# Substitutions in a minibinder against a UPF0175 family protein

The binder covered a surface of a bacterial UPF0175 family protein formed by helices and the loop between them, where hydrophobic side chains lay among charged ones. All structures were modelled, and every effect on binding was a computational judgement of the interface rather than a measurement.

Target: MPTVTLELEKELADLLRPAQGRLEDVLKEYLVLELYRRRKISSGKAAEILGMERLEFIRYASRMGIPFLDMDEEEWAEEVRNIRRLG

Starting binder (94 residues): MKKRSKAAEELLEKMEEAKKNGGLTEDELYDAFEKASDEEVLELGEDGDERLLLKKLAFFAIAFDYPSVAERIFRLFPDDEDIRAIKEYYEARQ

Structure prediction before any mutation:
Amino acid sequence: MPTVTLELEKELADLLRPAQGRLEDVLKEYLVLELYRRRKISSGKAAEILGMERLEFIRYASRMGIPFLDMDEEEWAEEVRNIRRLG
Amino acid sequence: MKKRSKAAEELLEKMEEAKKNGGLTEDELYDAFEKASDEEVLELGEDGDERLLLKKLAFFAIAFDYPSVAERIFRLFPDDEDIRAIKEYYEARQ
């Protein structure tokens, strides 16, 4: 798998930089949350990438305003497929 | 059947609200669910769109530690393939 390197302008990096921890972790979290919001990945995949338990991620995303119940049939099928694969 | 009881209408309304809000209505949704009879929930689940909401609710209820809601849905729709998968996932984590 090829990696991608991104250079950020100073102003954007400064706005994103956390008081503690790594900028890369903040970016990864934001990207994973947005991919999940757009239904590009399942809750299970998002949790795996962030190193969280799946049910913990669902609660976290819900608190961040990403509704679980709004999935359409196709998005739901992907969630169920992921449940079956991990079960 | 086009006409629903007040309890079934309230449950549907709360499920639709939960689709728009990221989980701020969990207690109200689950209270409405408890007021609906088994027959009312079964009739709601005859519609494909509403059945989809019930499936999602079962998994959401597990995530938010409302097992009684999930277990009721497991009991009412034992032949639904998705609900069976959710039940198996839940039982494996017991």
């Amino acid at each position: 798998m090829p990696t991608v390197t991104l250079e950020l302008e100073k102003e954007l990096a400064d706005l994103l930089r956390p008081a503690q921890g790594r900028l890369e972790d903040v970016l990864k979290e934001y990207l994973v949350l947005e991919l999940y919001r757009r239904r590009k990945i399942s809750s299970g995949k998002a949790a795996e990438i962030l190193g969280m338990e799946r049910l913990e991620f669902i609660r976290y995303a819900s608190r961040m305003g990403i509704p679980f119940l709004d999935m359409d049939e196709e998005e739901w099928a992907e969630e169920v497929r992921n449940i079956r694969r991990l079960g | 059947m086009k006409k629903r009881s007040k309890a079934a209408e309230e449950l549907l309304e709360k499920m639709e609200e939960a689709k728009k809000n990221g989980g701020l209505t969990e207690d109200e949704l689950y209270d409405a669910f408890e007021k609906a009879s088994d027959e009312e929930v079964l009739e709601l689940g005859e519609d494909g769109d509403e059945r989809l909401l019930l499936k999602k609710l079962a998994f959401f209820a597990i995530a938010f530690d409302y097992p009684s809601v999930a277990e009721r849905i497991f009991r009412l729709f034992p032949d639904d393939e998705d609900i069976r998968a959710i039940k198996e996932y839940y039982e494996a984590r017991q």

Each step altered the best binder so far, called the reference. Substituted positions always belong to the binder.

## 1. Position 82

The first substitution was D to S at position 82, in helix 6. D82 had hydrogen-bonded to target W76, touched V80 and formed a salt bridge with R84. The change was predicted to favor binding and became the reference. S82 gave up the salt bridge but kept the hydrogen bond and packed against W76, suggesting that a small neutral group suited the edge of this ring.

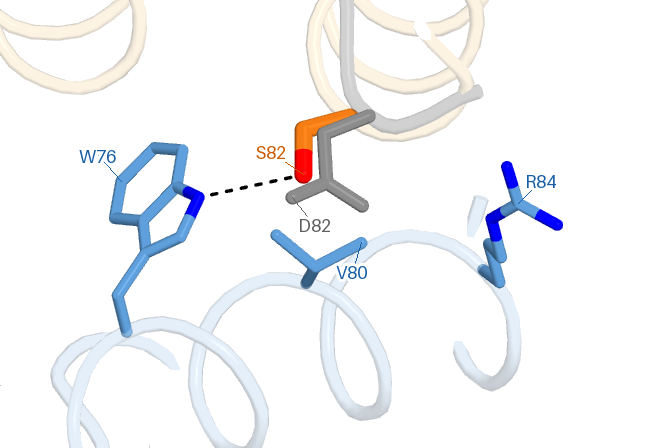
D to S at position 82 beside W76, V80 and R84, with the old side chain gray, the new one orange and target residues blue. The close-ups each come from a single predicted structure, whose polar contacts are dashed; the discussion ignores those that don't recur across predictions.

## 2. Position 56

Next came K to V at position 56, in helix 4. K56 had hydrogen-bonded to the backbone of target L69 and M71 and packed against L69 and W76. The substitution greatly reduced predicted affinity and was discarded. V56 touched target F68, L69 and W76 but could not donate side-chain hydrogen bonds, which may have contributed.

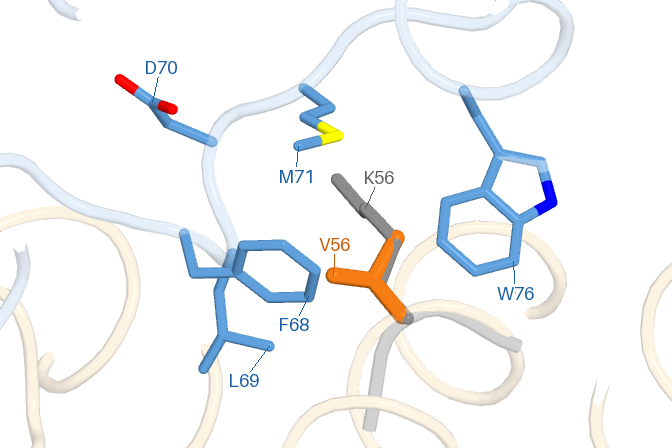
K to V at position 56, with target F68, L69, M71 and W76.

## 3. Positions 56 and 81

K to S at position 56 was paired with E to K at position 81. K56 had held the target loop, and E81 had made a backbone hydrogen bond with target R84. The computed effect was strongly negative, and both were dropped. No reliable complex emerged. Serine may have been too short, or lysine repelled by R84.

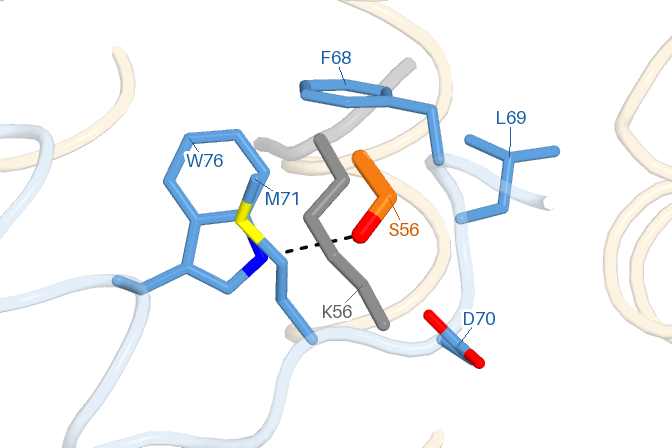
K to S at position 56, with target L69, M71 and W76.

## 4. Position 59

F to K at position 59 replaced a ring nestled among target R54, L55, I58, F68, W76 and I83. With this change, the binder was expected to bind much worse, so the reference stood. The model could not place it confidently, plausibly because burying a charge in this largely hydrophobic pocket was costly.

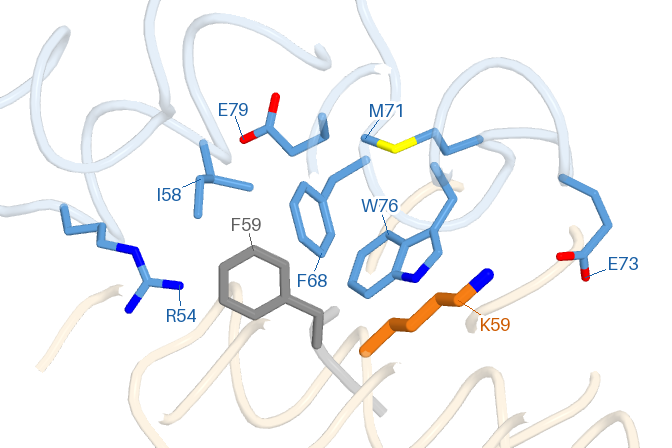
K in place of F at position 59, with target R54, I58, F68 and W76.

## 5. Position 56

K to R at position 56 exchanged the lysine bonded to the target loop for a larger cation. This was predicted to disfavor binding strongly and was not kept. R56 preserved the hydrogen bonds to target L69 and M71 and added packing against D70 and M71, so the contacts did not explain the loss.

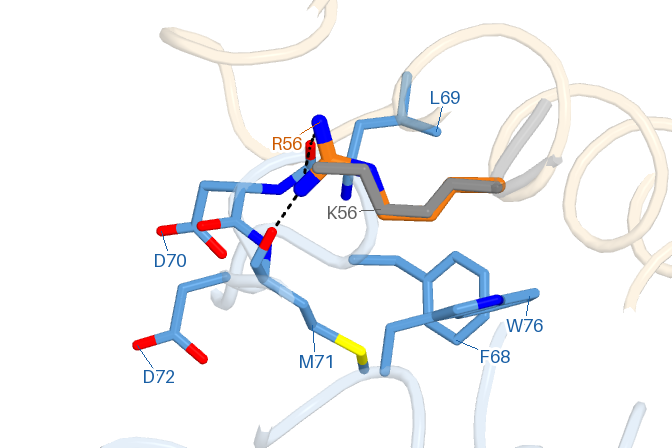
K to R at position 56, with target L69, D70, M71 and W76.

## 6. Position 56

K to F at position 56 put a ring where lysine had met target L69, M71 and W76. The substitution sharply lowered predicted affinity and was set aside. The binding geometry became uncertain; a bulky, nonpolar ring probably fitted poorly against the loop backbone.

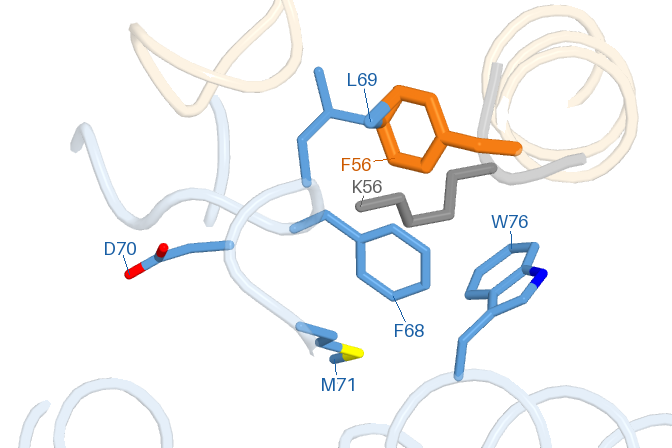
K to F at position 56, with target F68, L69, M71 and W76.

## 7. Positions 23 and 64

G to Y at position 23 accompanied F to W at position 64. G23, in a loop, had grazed target S62, while F64 had packed against R59 and S62. The modelled effect was negative, and neither was retained. Y23 found no lasting partner, W64 touched only R59, and binder F59 and Y89 lost packing against target L55 and R54, respectively. Added bulk at either position may have shifted the fit.

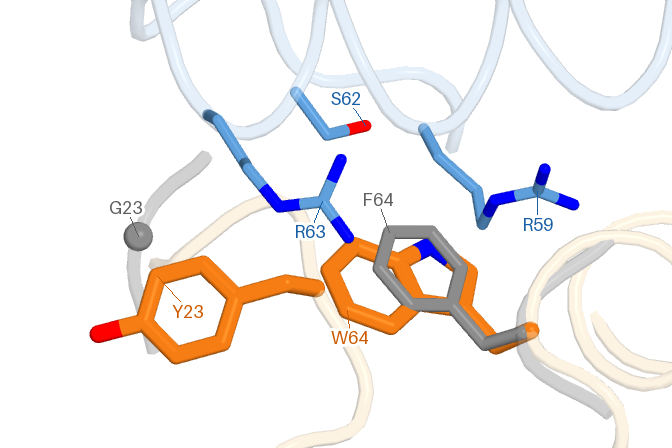
G to Y at position 23 and F to W at position 64, with target R59, S62 and R63.

## 8. Positions 55, 63 and 81

This step combined K to E at position 55, A to V at position 63 and E to R at position 81. K55 had touched target W76, A63 had met L55, I58 and R59, and E81 had bonded to R84. The variant was expected to bind far worse and was rejected. E55 gained a hydrogen bond to W76 while binder S82 lost its own, V63 no longer touched L55, and R81 brought like charge near R84. Any of these could have mattered.

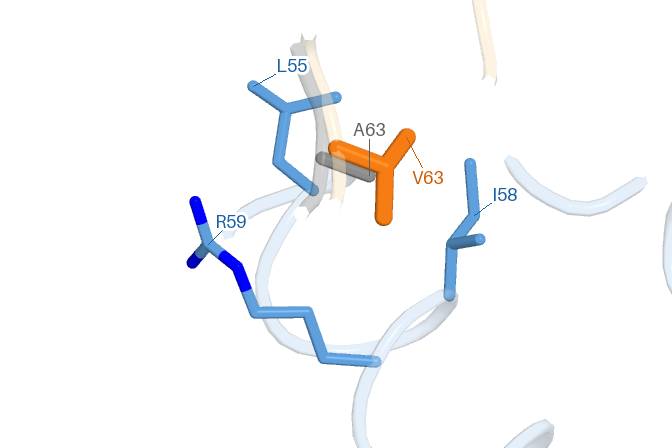
A to V at position 63, with target L55, I58 and R59.

## 9. Position 89

Y to E at position 89 removed a ring lying against target R54, L55, I83 and G87. This was computed to disfavor binding heavily, and Y89 stayed. No dependable arrangement was found, probably because a carboxylate could not replace the ring's broad packing.

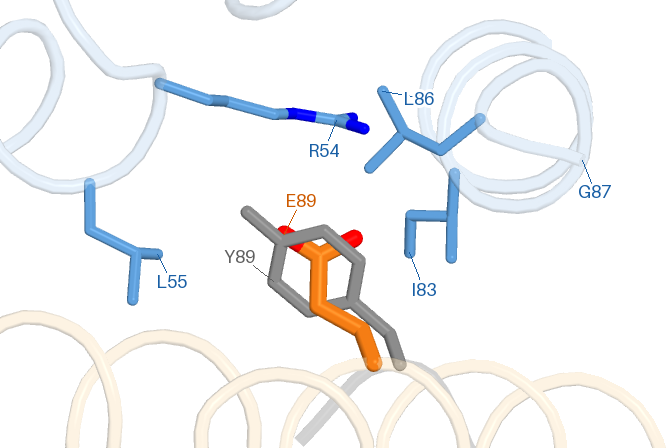
Y to E at position 89, with target R54, L55, I83 and G87.

## 10. Position 64

F to H at position 64 altered the ring touching target R59 and S62. The substitution enhanced predicted affinity and entered the reference. H64 still packed against R59 and now hydrogen-bonded to S62, suggesting that a compact polar ring better matched these polar neighbors.

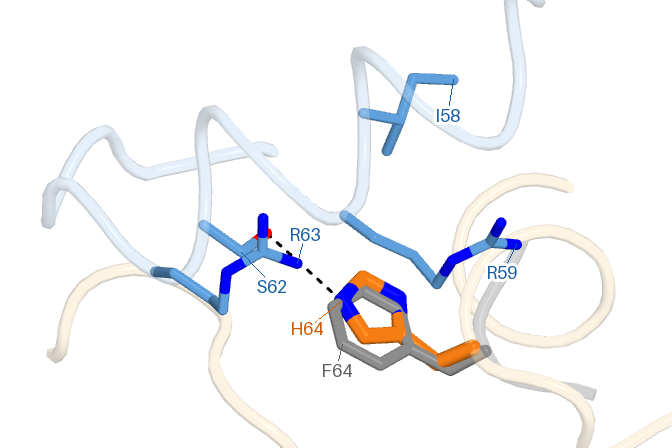
F to H at position 64, with target I58, R59, S62 and R63.

## 11. Positions 22, 56 and 85

G to P at position 22 came with K to Q at position 56 and A to V at position 85. G22 had brushed target G65, I66 and P67, K56 had bonded to the loop backbone, and A85 had touched R84. The predicted effect was positive, and all were carried forward. P22 packed against G65, uncharged Q56 kept the hydrogen bond to M71, and V85 reached V80, I83 and R84. Extra packing may have helped, but no substitution could be credited alone.

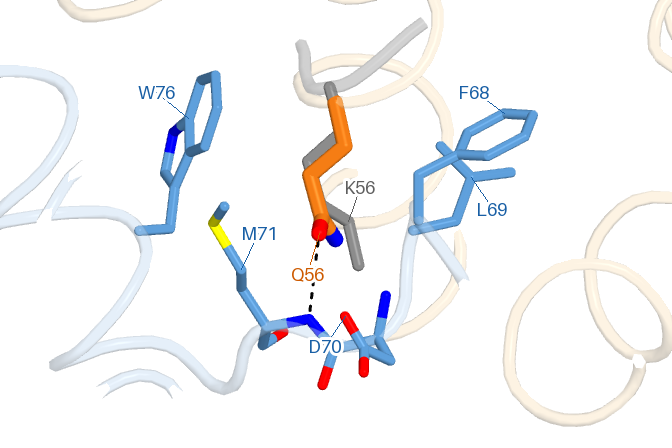
K to Q at position 56, with target L69, D70, M71 and W76.

## 12. Position 53

L to N at position 53 changed a residue in only glancing contact with target L69. The binder was expected to bind about equally well, so the reference remained. N53 was just as peripheral, which probably explained the tolerance.

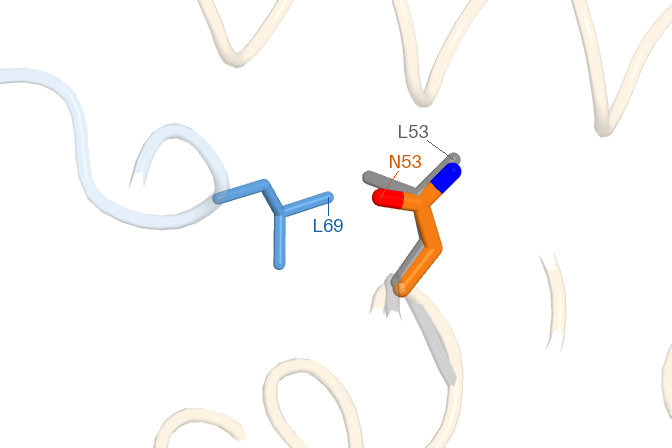
L to N at position 53, with target L69.

## 13. Positions 53 and 59

L to V at position 53 was combined with F to L at position 59. L53 had skimmed target L69, while F59 had packed against R54, I58, W76, E79 and I83. The pair was predicted to favor binding and became the reference. V53 stayed marginal, and L59 met I58, F68, W76 and I83. Leucine may have fitted the hydrophobic pocket more neatly, although it was not tested alone.

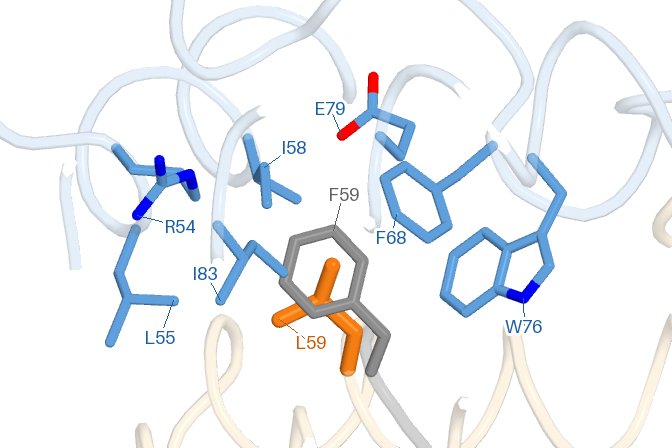
F to L at position 59, with target I58, F68, W76 and I83.

## 14. Position 93

R to K at position 93 replaced a residue with no consistent target contact. The substitution was roughly neutral for predicted affinity and was not adopted. K93 touched target L55, apparently adding little at this edge.

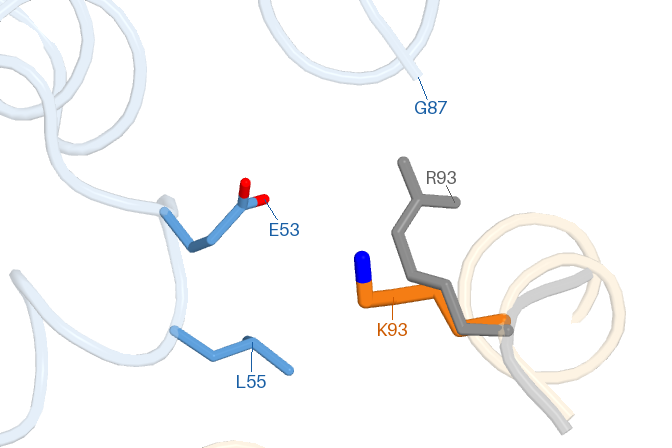
R to K at position 93, with target E53, L55 and G87.

## 15. Positions 52 and 85

L to Y at position 52 joined V to F at position 85. L52 had packed against target D72, E73 and W76, and V85 against V80, I83 and R84. The computed effect was severely negative, and both were discarded. The complex could not be modelled with confidence, perhaps because one or both rings crowded the interface.

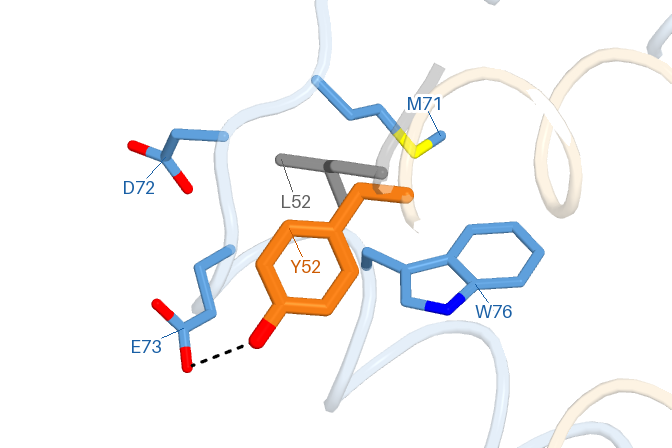
L to Y at position 52, with target D72, E73 and W76.

## 16. Positions 60 and 81

F to L at position 60 was paired with E to P at position 81. F60 had packed against target F68 and L69, and E81 now formed a salt bridge with R84. The variant was expected to bind about as well, leaving the reference unchanged. L60 kept both partners while P81 had no steady contact, suggesting that neither the ring nor the salt bridge was essential.

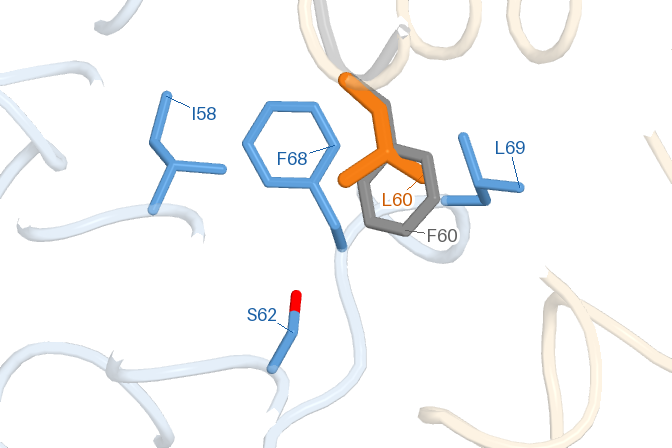
F to L at position 60, with target F68 and L69.

## What the target favored

The best design came from step 13 and carried P22, V53, Q56, L59, H64, S82 and V85. Its interface was modelled confidently, and it was predicted to bind far better than the start.

Final binder: MKKRSKAAEELLEKMEEAKKNPGLTEDELYDAFEKASDEEVLELGEDGDERLVLKQLALFAIAHDYPSVAERIFRLFPDDESIRVIKEYYEARQ

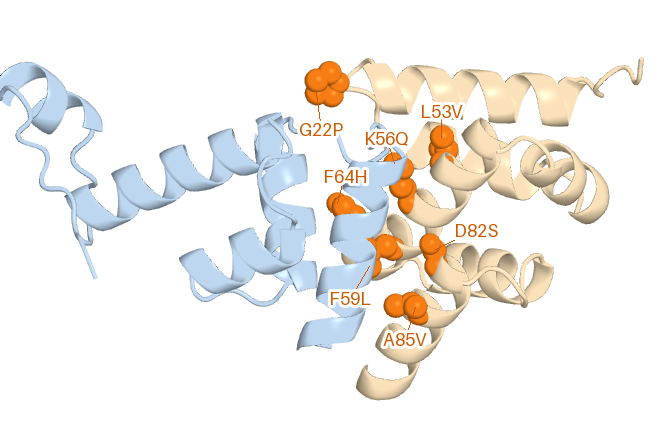
The final complex, with the target pale blue, the binder pale orange and side chains differing from the start as orange spheres.

The predictions favored a hydrophobic center on binder helices 4 and 6: leucine at 59 against target I58, F68, W76 and I83, phenylalanine or leucine at 60 against F68 and L69, and tyrosine at 89 against R54, L55 and I83. Around it, they favored compact hydrogen-bonding residues, with serine at 82 for target W76 and histidine at 64 for S62. Position 56, facing the loop backbone, was selective: the best designs carried glutamine, and lysine far outperformed valine, phenylalanine and even arginine.

The predictions argued against lysine at 59 and glutamate at 89 and, less certainly because the substitutions came in groups, against large rings at 23, 52, 64 and 85 or positive charge at 81. Positions 53 and 93 appeared tolerant.